Computed mutations in a nanobody against a DUF3969 family protein

The target was a DUF3969 family protein from Lachnospiraceae, and the binder was a nanobody.

Target sequence: MKIENICFKTNEVDTKILLINIIGVLVAIKEKKMSIEEAEKFIFSPYFIQKVKESCDEEQLIDILERGCEIEDIESLLPDRLEYNVQILIDKTLNLLGLLEKKEEDFWI

Starting nanobody, numbered sequentially along the chain: EVQLVESGGGVVQPGGSLRLSCVASRIDVEKSRMAWYRQTPGNQRDWLATIIGEDKLRYADSVKGRFTVSRDNAKNTVYLQMNSLRPEDTALYYCRDNVDDYWGQGTLVTVSS

Here is the predicted structure of the unmutated complex.
């Protein structure tokens, strides 16, 4: 899956794919199945976020990605707030996913 | 619920300075990631500066060297010192608790001659 295929051709379908991946990564962090470092090399990187900003106007999506880049700061400096912060991001991402229009057709067609 | 109240906005000439304040209630600013954002009409809110932990500070490139974020834990207040102001700094300025995801209502800064 390449960044250009998700971000620079963004429509409602591509946005849903990105949100689903963000939710998956956040849950994986919460359940200690993915490290924060690995998540930063995948989806929570400043480079990836800059590419999304160049092609996407969805403020809530950009904010979620930017907050994802801050998880390491929370872990190192405010460790008692880490679990709460990750859960807040999961909730925000789920809420944004729920605001997108439902598709009547198969997702991959 | 967290409440954040910004103040200190106003009209200032180019090259001038302003200090914004953000007074927090129901959260200790020392125990959160506090940030400043700004927004111009028709655009998204842009991140400017962050203070977390024992005064770890981060700045957007657009304001680095001109803006300084600081905190007074006894007053539960975060500040944004804005120097060398430019017309493009005209915006509504927001304080945000990035951990608990709360926003203030904003304070308007206008830079014009």
């Amino acid at each position: 899956m390449k960044i250009e295929n998700i971000c620079f051709k963004t429509n409602e379908v591509d946005t849903k794919i990105l949100l689903i991946n963000i939710i998956g990564v956040l849950v994986a962090i919460k359940e200690k199945k993915m490290s924060i470092e690995e998540a930063e090399k995948f989806i929570f990187s400043p480079y990836f976020i800059q590419k999304v900003k160049e092609s996407c106007d969805e403020e809530q999506l950009i904010d979620i990605l930017e907050r994802g880049c801050e998880i390491e700061d929370i872990e190192s400096l405010l460790p008692d707030r880490l679990e709460y912060n990750v859960q807040i991001l999961i909730d925000k991402t789920l809420n944004l996913l729920g605001l997108l229009e439902k598709k009547e057709e198969d997702f991959w067609i | 619920e967290v409440q954040l109240v910004e103040s200190g906005g106003g009209v200032v000439q180019p090259g001038g300075s302003l200090r914004l304040s953000c007074v927090a209630s129901r959260i200790d600013v020392e125990k959160s990631r506090m940030a400043w954002y700004r927004q111009t009409p028709g655009n998204q809110r842009d991140w400017l500066a962050t203070i977390i932990g024992e005064d770890k500070l981060r700045y957007a490139d657009s304001v680095k060297g001109r803006f300084t974020v600081s905190r007074d834990n006894a007053k539960n207040t975060v500040y944004l010192q804005m120097n060398s102001l430019r017309p493009e700094d005209t915006a509504l300025y927001y304080c945000r608790d990035n951990v608990d995801d709360y926003w203030g209502q904003g304070t308007l800064v206008t830079v014009s001659s």

The structures and binding effects reported here, plausible as they may be, were all computed; none was measured.

Round 1 tested V99F in CDR3, and the variant's engagement with the target was predicted to fade relative to the working design, at this point the starting nanobody. Val99 had packed on the target's Arg81. Phe99 reached further, touching Ile74, Leu78, Arg81 and Asn85, while the binder's Arg33 lost its salt bridge to the target's Asp73. The wider contact does not explain the drop; one inference is that a bulky aromatic ring fitted poorly here. Val99 was kept.

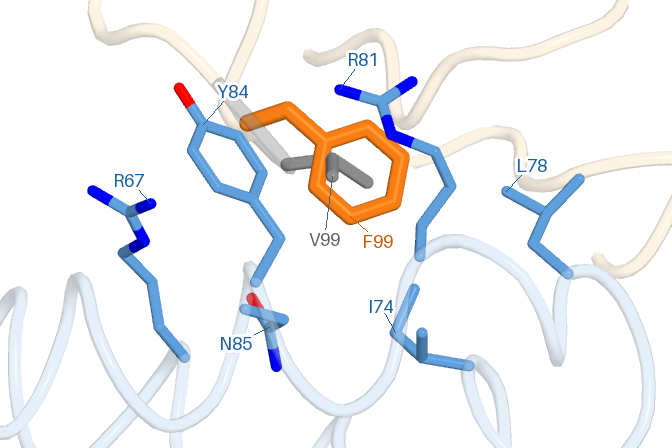
Close-up of V99F with the target's Arg67, Ile74, Leu78, Arg81, Tyr84 and Asn85; the old side chain is gray, the new one orange and the target's residues blue. Each close-up shows one of several predicted models, with close polar atoms joined by dashes; the discussion ignores those that don't recur across predictions.

Round 2 tested R33F in CDR1, and under this mutation the interface was predicted to become stronger. Arg33 had packed on Glu70 and Ile74 of the target and formed salt bridges with Glu70 and Asp73. Phe33 kept the packing but gave up both charge pairs. Elsewhere, the binder's Arg45 lost its salt bridge to Glu59, and Val99 no longer packed on Arg81. A likely reason for the gain is that an aromatic, nonpolar side chain suited the surface around Ile74 better than a charged one. R33F was carried forward.

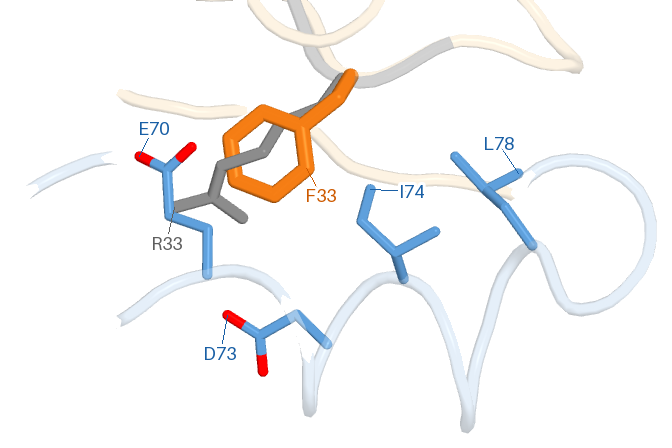
Close-up of R33F with the target's Glu70, Asp73, Ile74 and Leu78.

Round 3 combined K31Y/V99F, in CDR1 and CDR3, and the model predicted a much weaker interface with the target. In the working design, Lys31 had made a hydrogen bond from its backbone to Arg81, and Val99 had packed on Ile74 and Tyr84. Neither new side chain could be placed reliably against the target, so there were no contacts to interpret. Phe99 had also been predicted to weaken binding when tested alone, but the pair does not show how much each mutation contributed. Both were dropped.

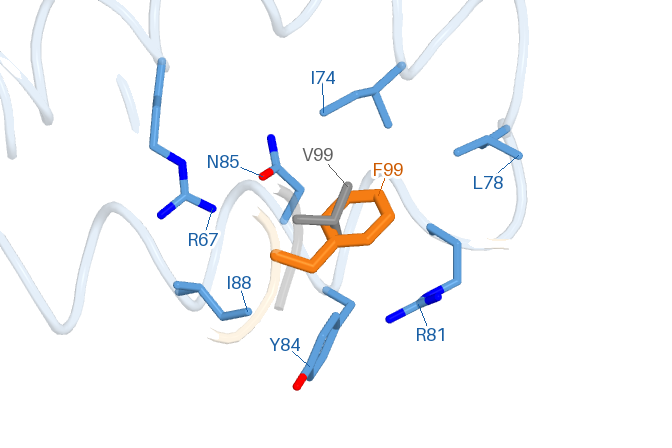
Close-up of V99F with the target's Arg67, Ile74, Leu78, Arg81, Tyr84, Asn85 and Ile88.

Round 4 tested N98T in CDR3, and binding was expected to be far weaker than the working design's. Asn98 had packed on the target's Arg67 and hydrogen-bonded to Glu70. Thr98 kept the bond to Glu70 but replaced the packing with a hydrogen bond from its own backbone to Arg67. The binder's Tyr37 lost its hydrogen bond to Arg67, although Gln44, Arg45 and Asp101 all gained polar or charged contacts. The smaller Thr side chain probably covered Arg67 less well. Asn98 stayed.

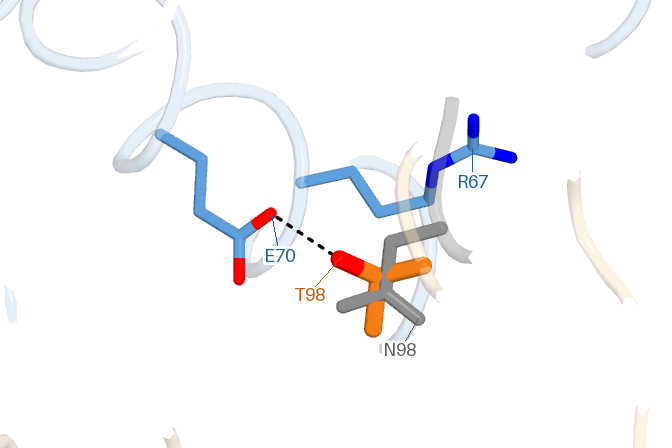
Close-up of N98T with the target's Arg67 and Glu70.

Round 5 tested S32V in CDR1, and against the working design this variant was probably the weaker binder. Ser32 had only grazed the target's Leu78 and Arg81, and Val32 did the same. The one recorded change lay elsewhere, where the binder's Arg45 gained a salt bridge to Glu59. These contacts offer no explanation for the predicted loss. Ser32 was retained.

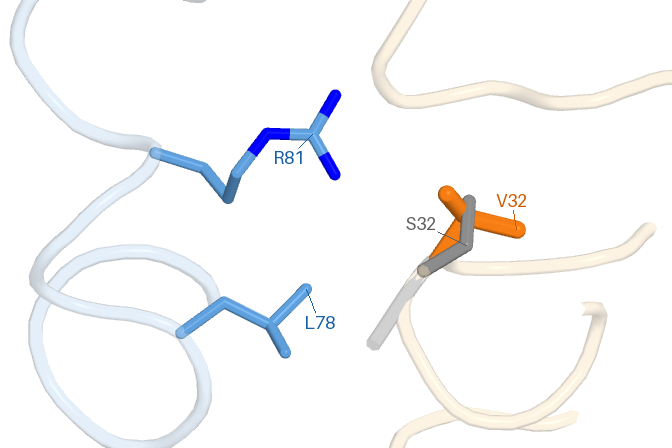
Close-up of S32V with the target's Leu78 and Arg81.

Round 6 combined F33K/N98D, in CDR1 and CDR3, and swapping in the pair was predicted to leave a much weaker binder of the target. Phe33 had packed on Glu70 and Ile74, while Asn98 had packed on Arg67 and hydrogen-bonded to Glu70. The model gave no dependable position for either replacement. Asp98 would bring a negative charge towards the negatively charged Glu70, which may have contributed, but the effects of the two mutations cannot be separated. Neither was adopted.

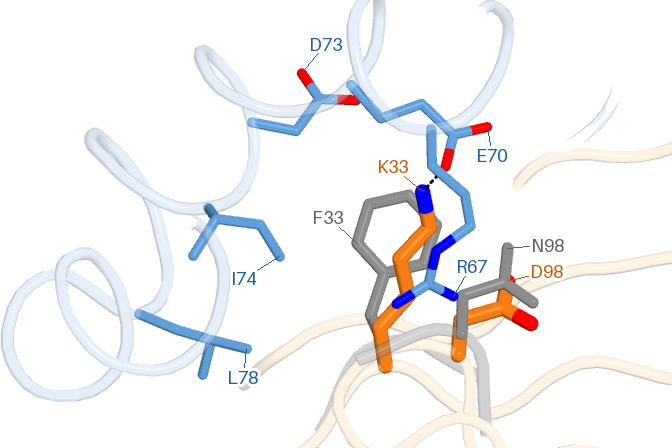
Close-up of F33K/N98D with the target's Arg67, Glu70, Asp73, Ile74 and Leu78.

Round 7 tested V99I in CDR3, and the variant's engagement with the target was predicted to intensify. Val99 had packed on Ile74 and Tyr84. Ile99 held both contacts and added packing on Arg81. The extra carbon probably filled the site a little better while keeping the side chain aliphatic and compact. V99I joined R33F in the working design.

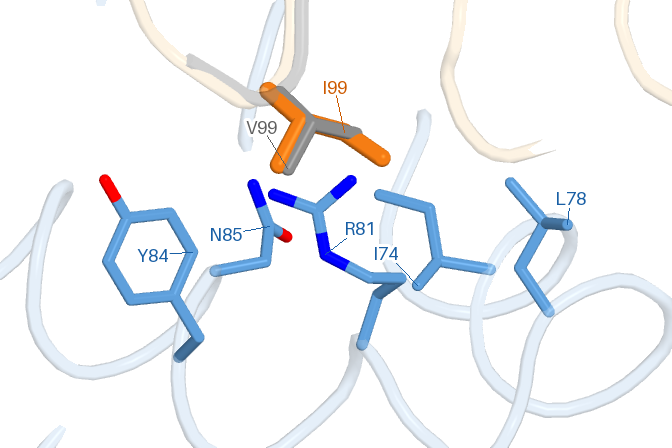
Close-up of V99I with the target's Ile74, Leu78, Arg81, Tyr84 and Asn85.

Round 8 tested D101Q in CDR3, and under this mutation the interface was predicted to become weaker. Asp101 had packed on the target's Lys92 and paired with it in a salt bridge, although it also sat near the like-charged Asp63. Gln101 packed on Ile88 and Lys92 and hydrogen-bonded to Lys92. Phe33 gained packing on Asp73 and Leu78, but Ile52 lost its contacts with those same two residues, and Asn98 lost its hydrogen bond to Glu70. Gln may have given up the charge pair without supplying a truly nonpolar side chain in return. Asp101 remained.

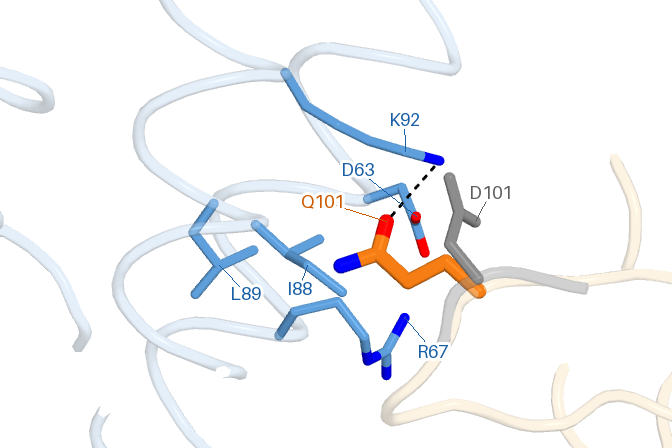
Close-up of D101Q with the target's Asp63, Arg67, Ile88, Leu89 and Lys92.

Round 9 combined K56N/R96K, in CDR2 and CDR3, and the model predicted a much weaker interface with the target. Lys56 had formed a salt bridge with Asp73 and packed on Leu77; Asn56 kept only the packing. Arg96 had formed a salt bridge with Asp63 while lying near the like-charged Arg67 and Lys92; Lys96 made only faint contact with Asp63. The binder also lost Tyr37's bond to Arg67, Gln44's bond to the backbone of Asp57 and Ile52's packing on Asp73. New contacts from Asn98, Ile99 and Asp101 to Arg67 did not offset this in the prediction. Lost charge pairing with the target's acidic residues is a reasonable inference, though the pair leaves the blame undivided. Both original residues were kept.

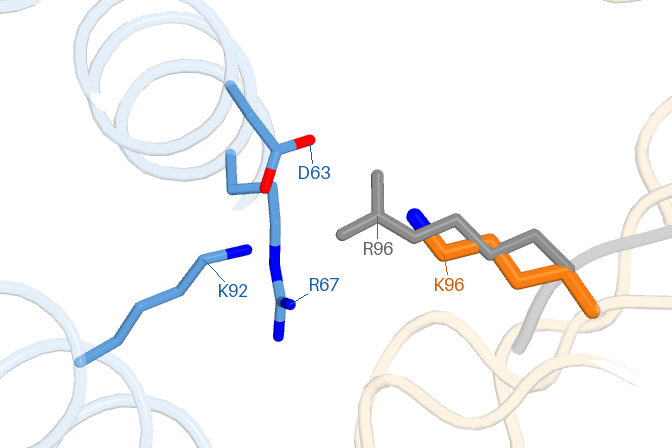
Close-up of R96K with the target's Asp63, Arg67 and Lys92.

Round 10 tested R96F alone, and binding was expected to be far weaker than the working design's. Arg96 had the same salt bridge to Asp63 and the same like-charged neighbours as before. Phe96 had no trustworthy placement at the interface. An uncharged aromatic ring cannot form a salt bridge with Asp63, which probably mattered. Arg96 stayed in place.

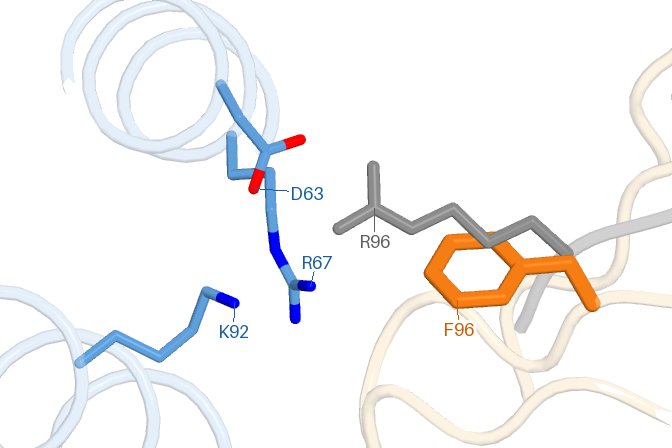
Close-up of R96F with the target's Asp63, Arg67 and Lys92.

Round 11 combined K31R/D101M, in CDR1 and CDR3, and against the working design this variant was probably the stronger binder. Lys31 had offered only its backbone hydrogen bond to Arg81. Arg31 kept that bond, packed on Leu78 and Arg81, and formed a salt bridge with Asp80, despite lying near the like charge of Arg81. Asp101 had paired with Lys92; Met101 instead packed on Arg67, Ile88, Leu89 and Lys92. Phe33 gained packing on Asp73 and Leu78, while Ile52 lost Leu78 and Lys56 lost Leu77. The long, nonpolar Met side chain plausibly suited Ile88 and Leu89, but the two mutations were not tested apart. Both were carried forward.

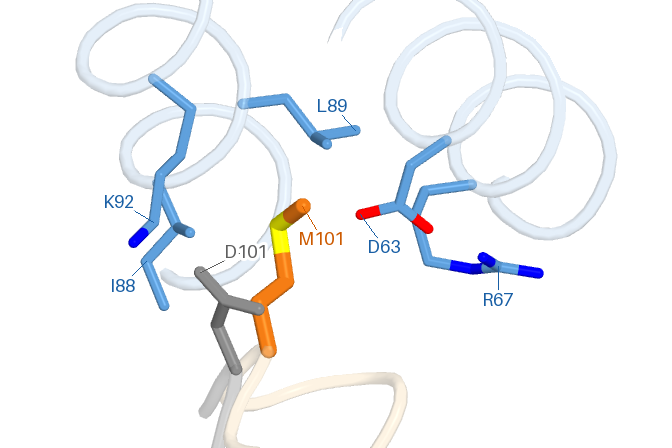
Close-up of D101M with the target's Asp63, Arg67, Ile88, Leu89 and Lys92.

Round 12 combined K56F/R96H, in CDR2 and CDR3, and swapping in the pair was predicted to leave a weaker binder of the target. Phe56 packed on Leu77 but lost the salt bridge that Lys56 had made with Asp73. His96 packed on Arg67 but lost Arg96's salt bridge with Asp63. Nearby, Ile52, Asn98 and Met101 each gained a contact, whereas Arg31 no longer packed on Arg81 and Phe33 lost Asp73 and Leu78. Loss of two charge pairs with acidic residues is the likeliest reason, with the shares unknown. The working design was unchanged.

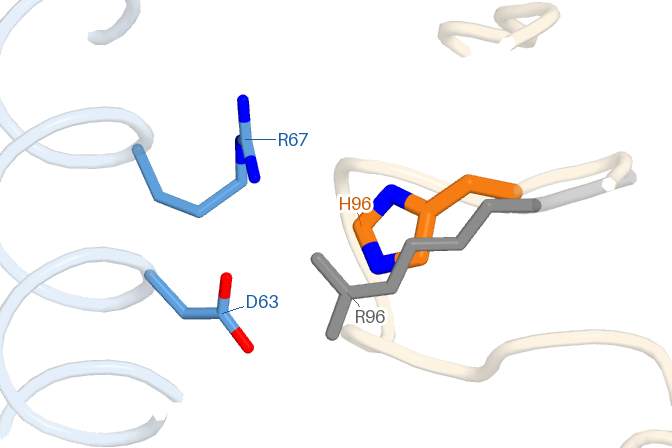
Close-up of R96H with the target's Asp63 and Arg67.

Round 13 tested R96Y alone, and the variant's engagement with the target was predicted to fade. Tyr96 replaced the salt bridge to Asp63 with a hydrogen bond and packed on both Asp63 and Arg67. Asn98 also gained a hydrogen bond to Glu70, and Met101 gained packing on Ile64. Even so, a neutral side chain probably made a poorer partner for the charged Asp63 than Arg did. Arg96 was kept.

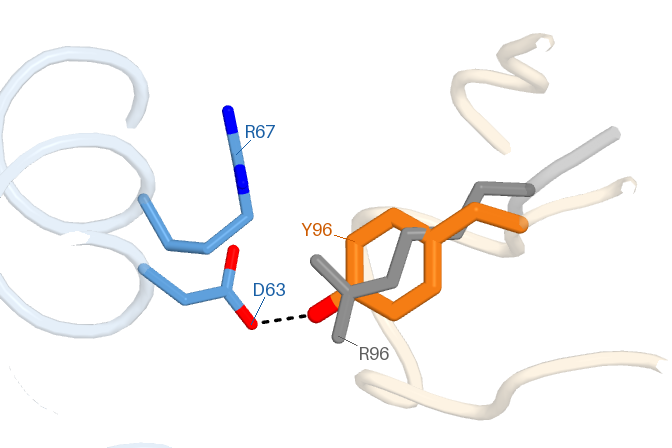
Close-up of R96Y with the target's Asp63 and Arg67.

Round 14 tested I99R in CDR3, and under this mutation the interface was predicted to become much weaker. Ile99 had packed on Ile74 and Tyr84 and made a backbone hydrogen bond to Asn85. No convincing placement was found for Arg99. A positive charge was probably unwelcome in a site lined by nonpolar Ile74 and close to the positive Arg81. Ile99 was retained.

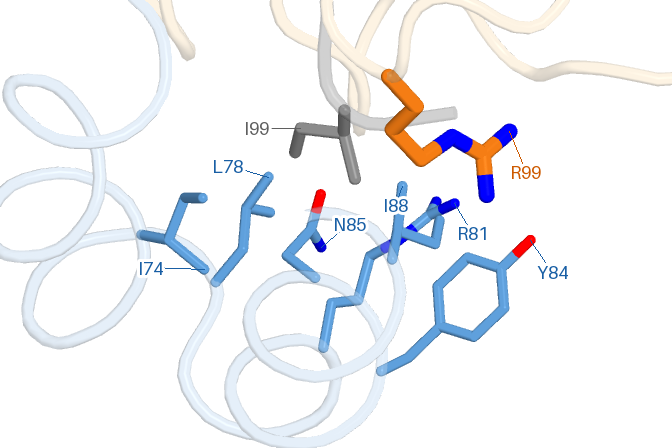
Close-up of I99R with the target's Ile74, Leu78, Arg81, Tyr84, Asn85 and Ile88.

Round 15 combined K56I/I99Y, in CDR2 and CDR3, and the model predicted a much weaker interface with the target. Lys56 had held its salt bridge to Asp73, and Ile99 had its packing on Ile74 and Tyr84 plus the backbone bond to Asn85. Neither replacement was positioned with any certainty. Ile56 could not have paired with Asp73, and Tyr99 is bulky and aromatic, as Phe99 was; either could have contributed. Both mutations were set aside.

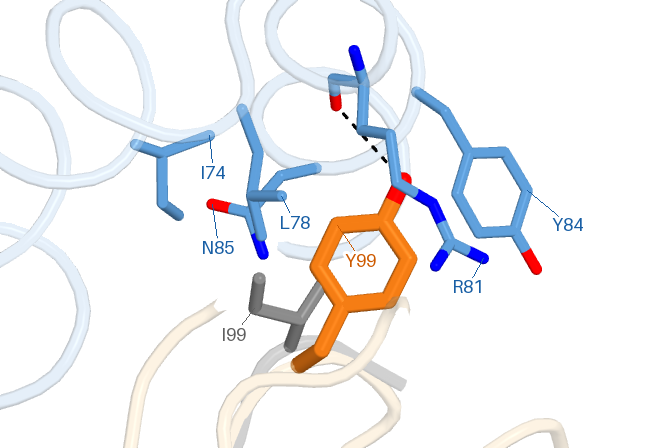
Close-up of I99Y with the target's Ile74, Leu78, Arg81, Tyr84 and Asn85.

Round 16 tested M101I in CDR3, and binding was expected to be far weaker than the working design's. Met101 had packed on Arg67, Ile88, Leu89 and Lys92. Ile101 kept only Ile88 and Lys92. Both side chains are nonpolar, so the shorter reach of Ile is the likelier cause. Met101 stayed.

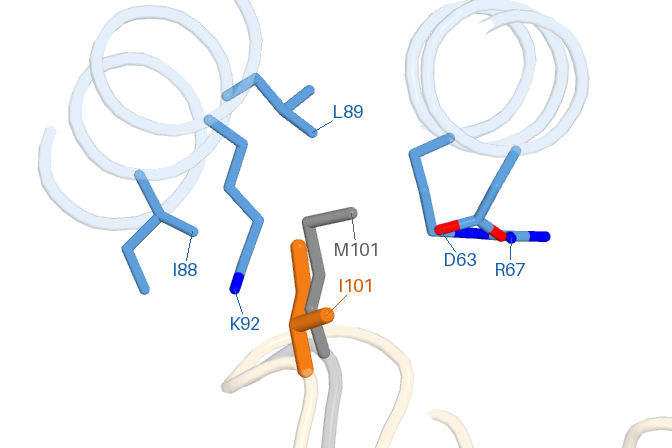
Close-up of M101I with the target's Asp63, Arg67, Ile88, Leu89 and Lys92.

The best design overall was therefore the one from round 11, which carries K31R/R33F/V99I/D101M and was predicted to bind far better than the starting nanobody. In its modelled complex, Arg45, Arg58 and Arg96 formed salt bridges with Glu59, Asp73 and Asp63, and Lys56 also paired with Asp73. Asp100 paired with Arg81.

Final nanobody: EVQLVESGGGVVQPGGSLRLSCVASRIDVERSFMAWYRQTPGNQRDWLATIIGEDKLRYADSVKGRFTVSRDNAKNTVYLQMNSLRPEDTALYYCRDNIDMYWGQGTLVTVSS

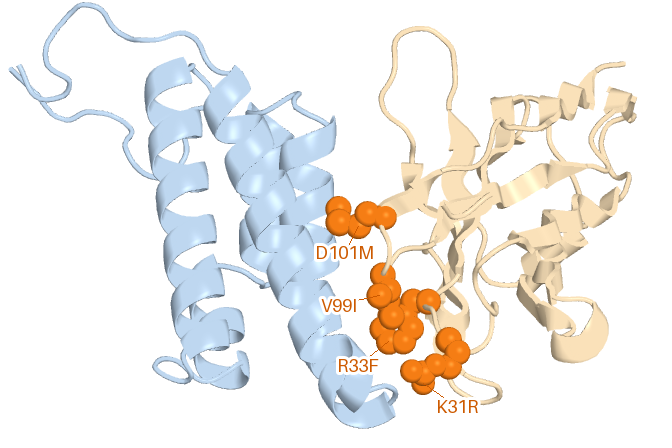
The whole final complex, with the target pale blue, the binder pale orange and the side chains that differ from the start shown as orange spheres.

Taken together, the predictions favor a binder that pairs basic side chains with the target's acidic residues and places nonpolar ones on its helices. Position 96 calls for Arg facing Asp63: Phe and Tyr each scored worse alone, and Lys and His did so in pairs. Lys at position 56, facing Asp73, also looks worth keeping, although every replacement there was tested alongside another mutation.

Position 33 favors Phe against Ile74, with Glu70, Asp73 and Leu78 close by. Position 99 favors a compact aliphatic side chain, Ile over Val, against Ile74 and Tyr84; Arg and large aromatic residues are best avoided. At position 98, Asn should stay, since Thr was predicted to be much worse. Position 101 appears to want a long, flexible, nonpolar side chain such as Met, reaching Arg67, Ile88, Leu89 and Lys92; Gln and Ile both fell short. Met101 arrived together with Arg31, however, so the credit for that gain remains shared. Ser32 is best left alone, for reasons the contacts do not reveal.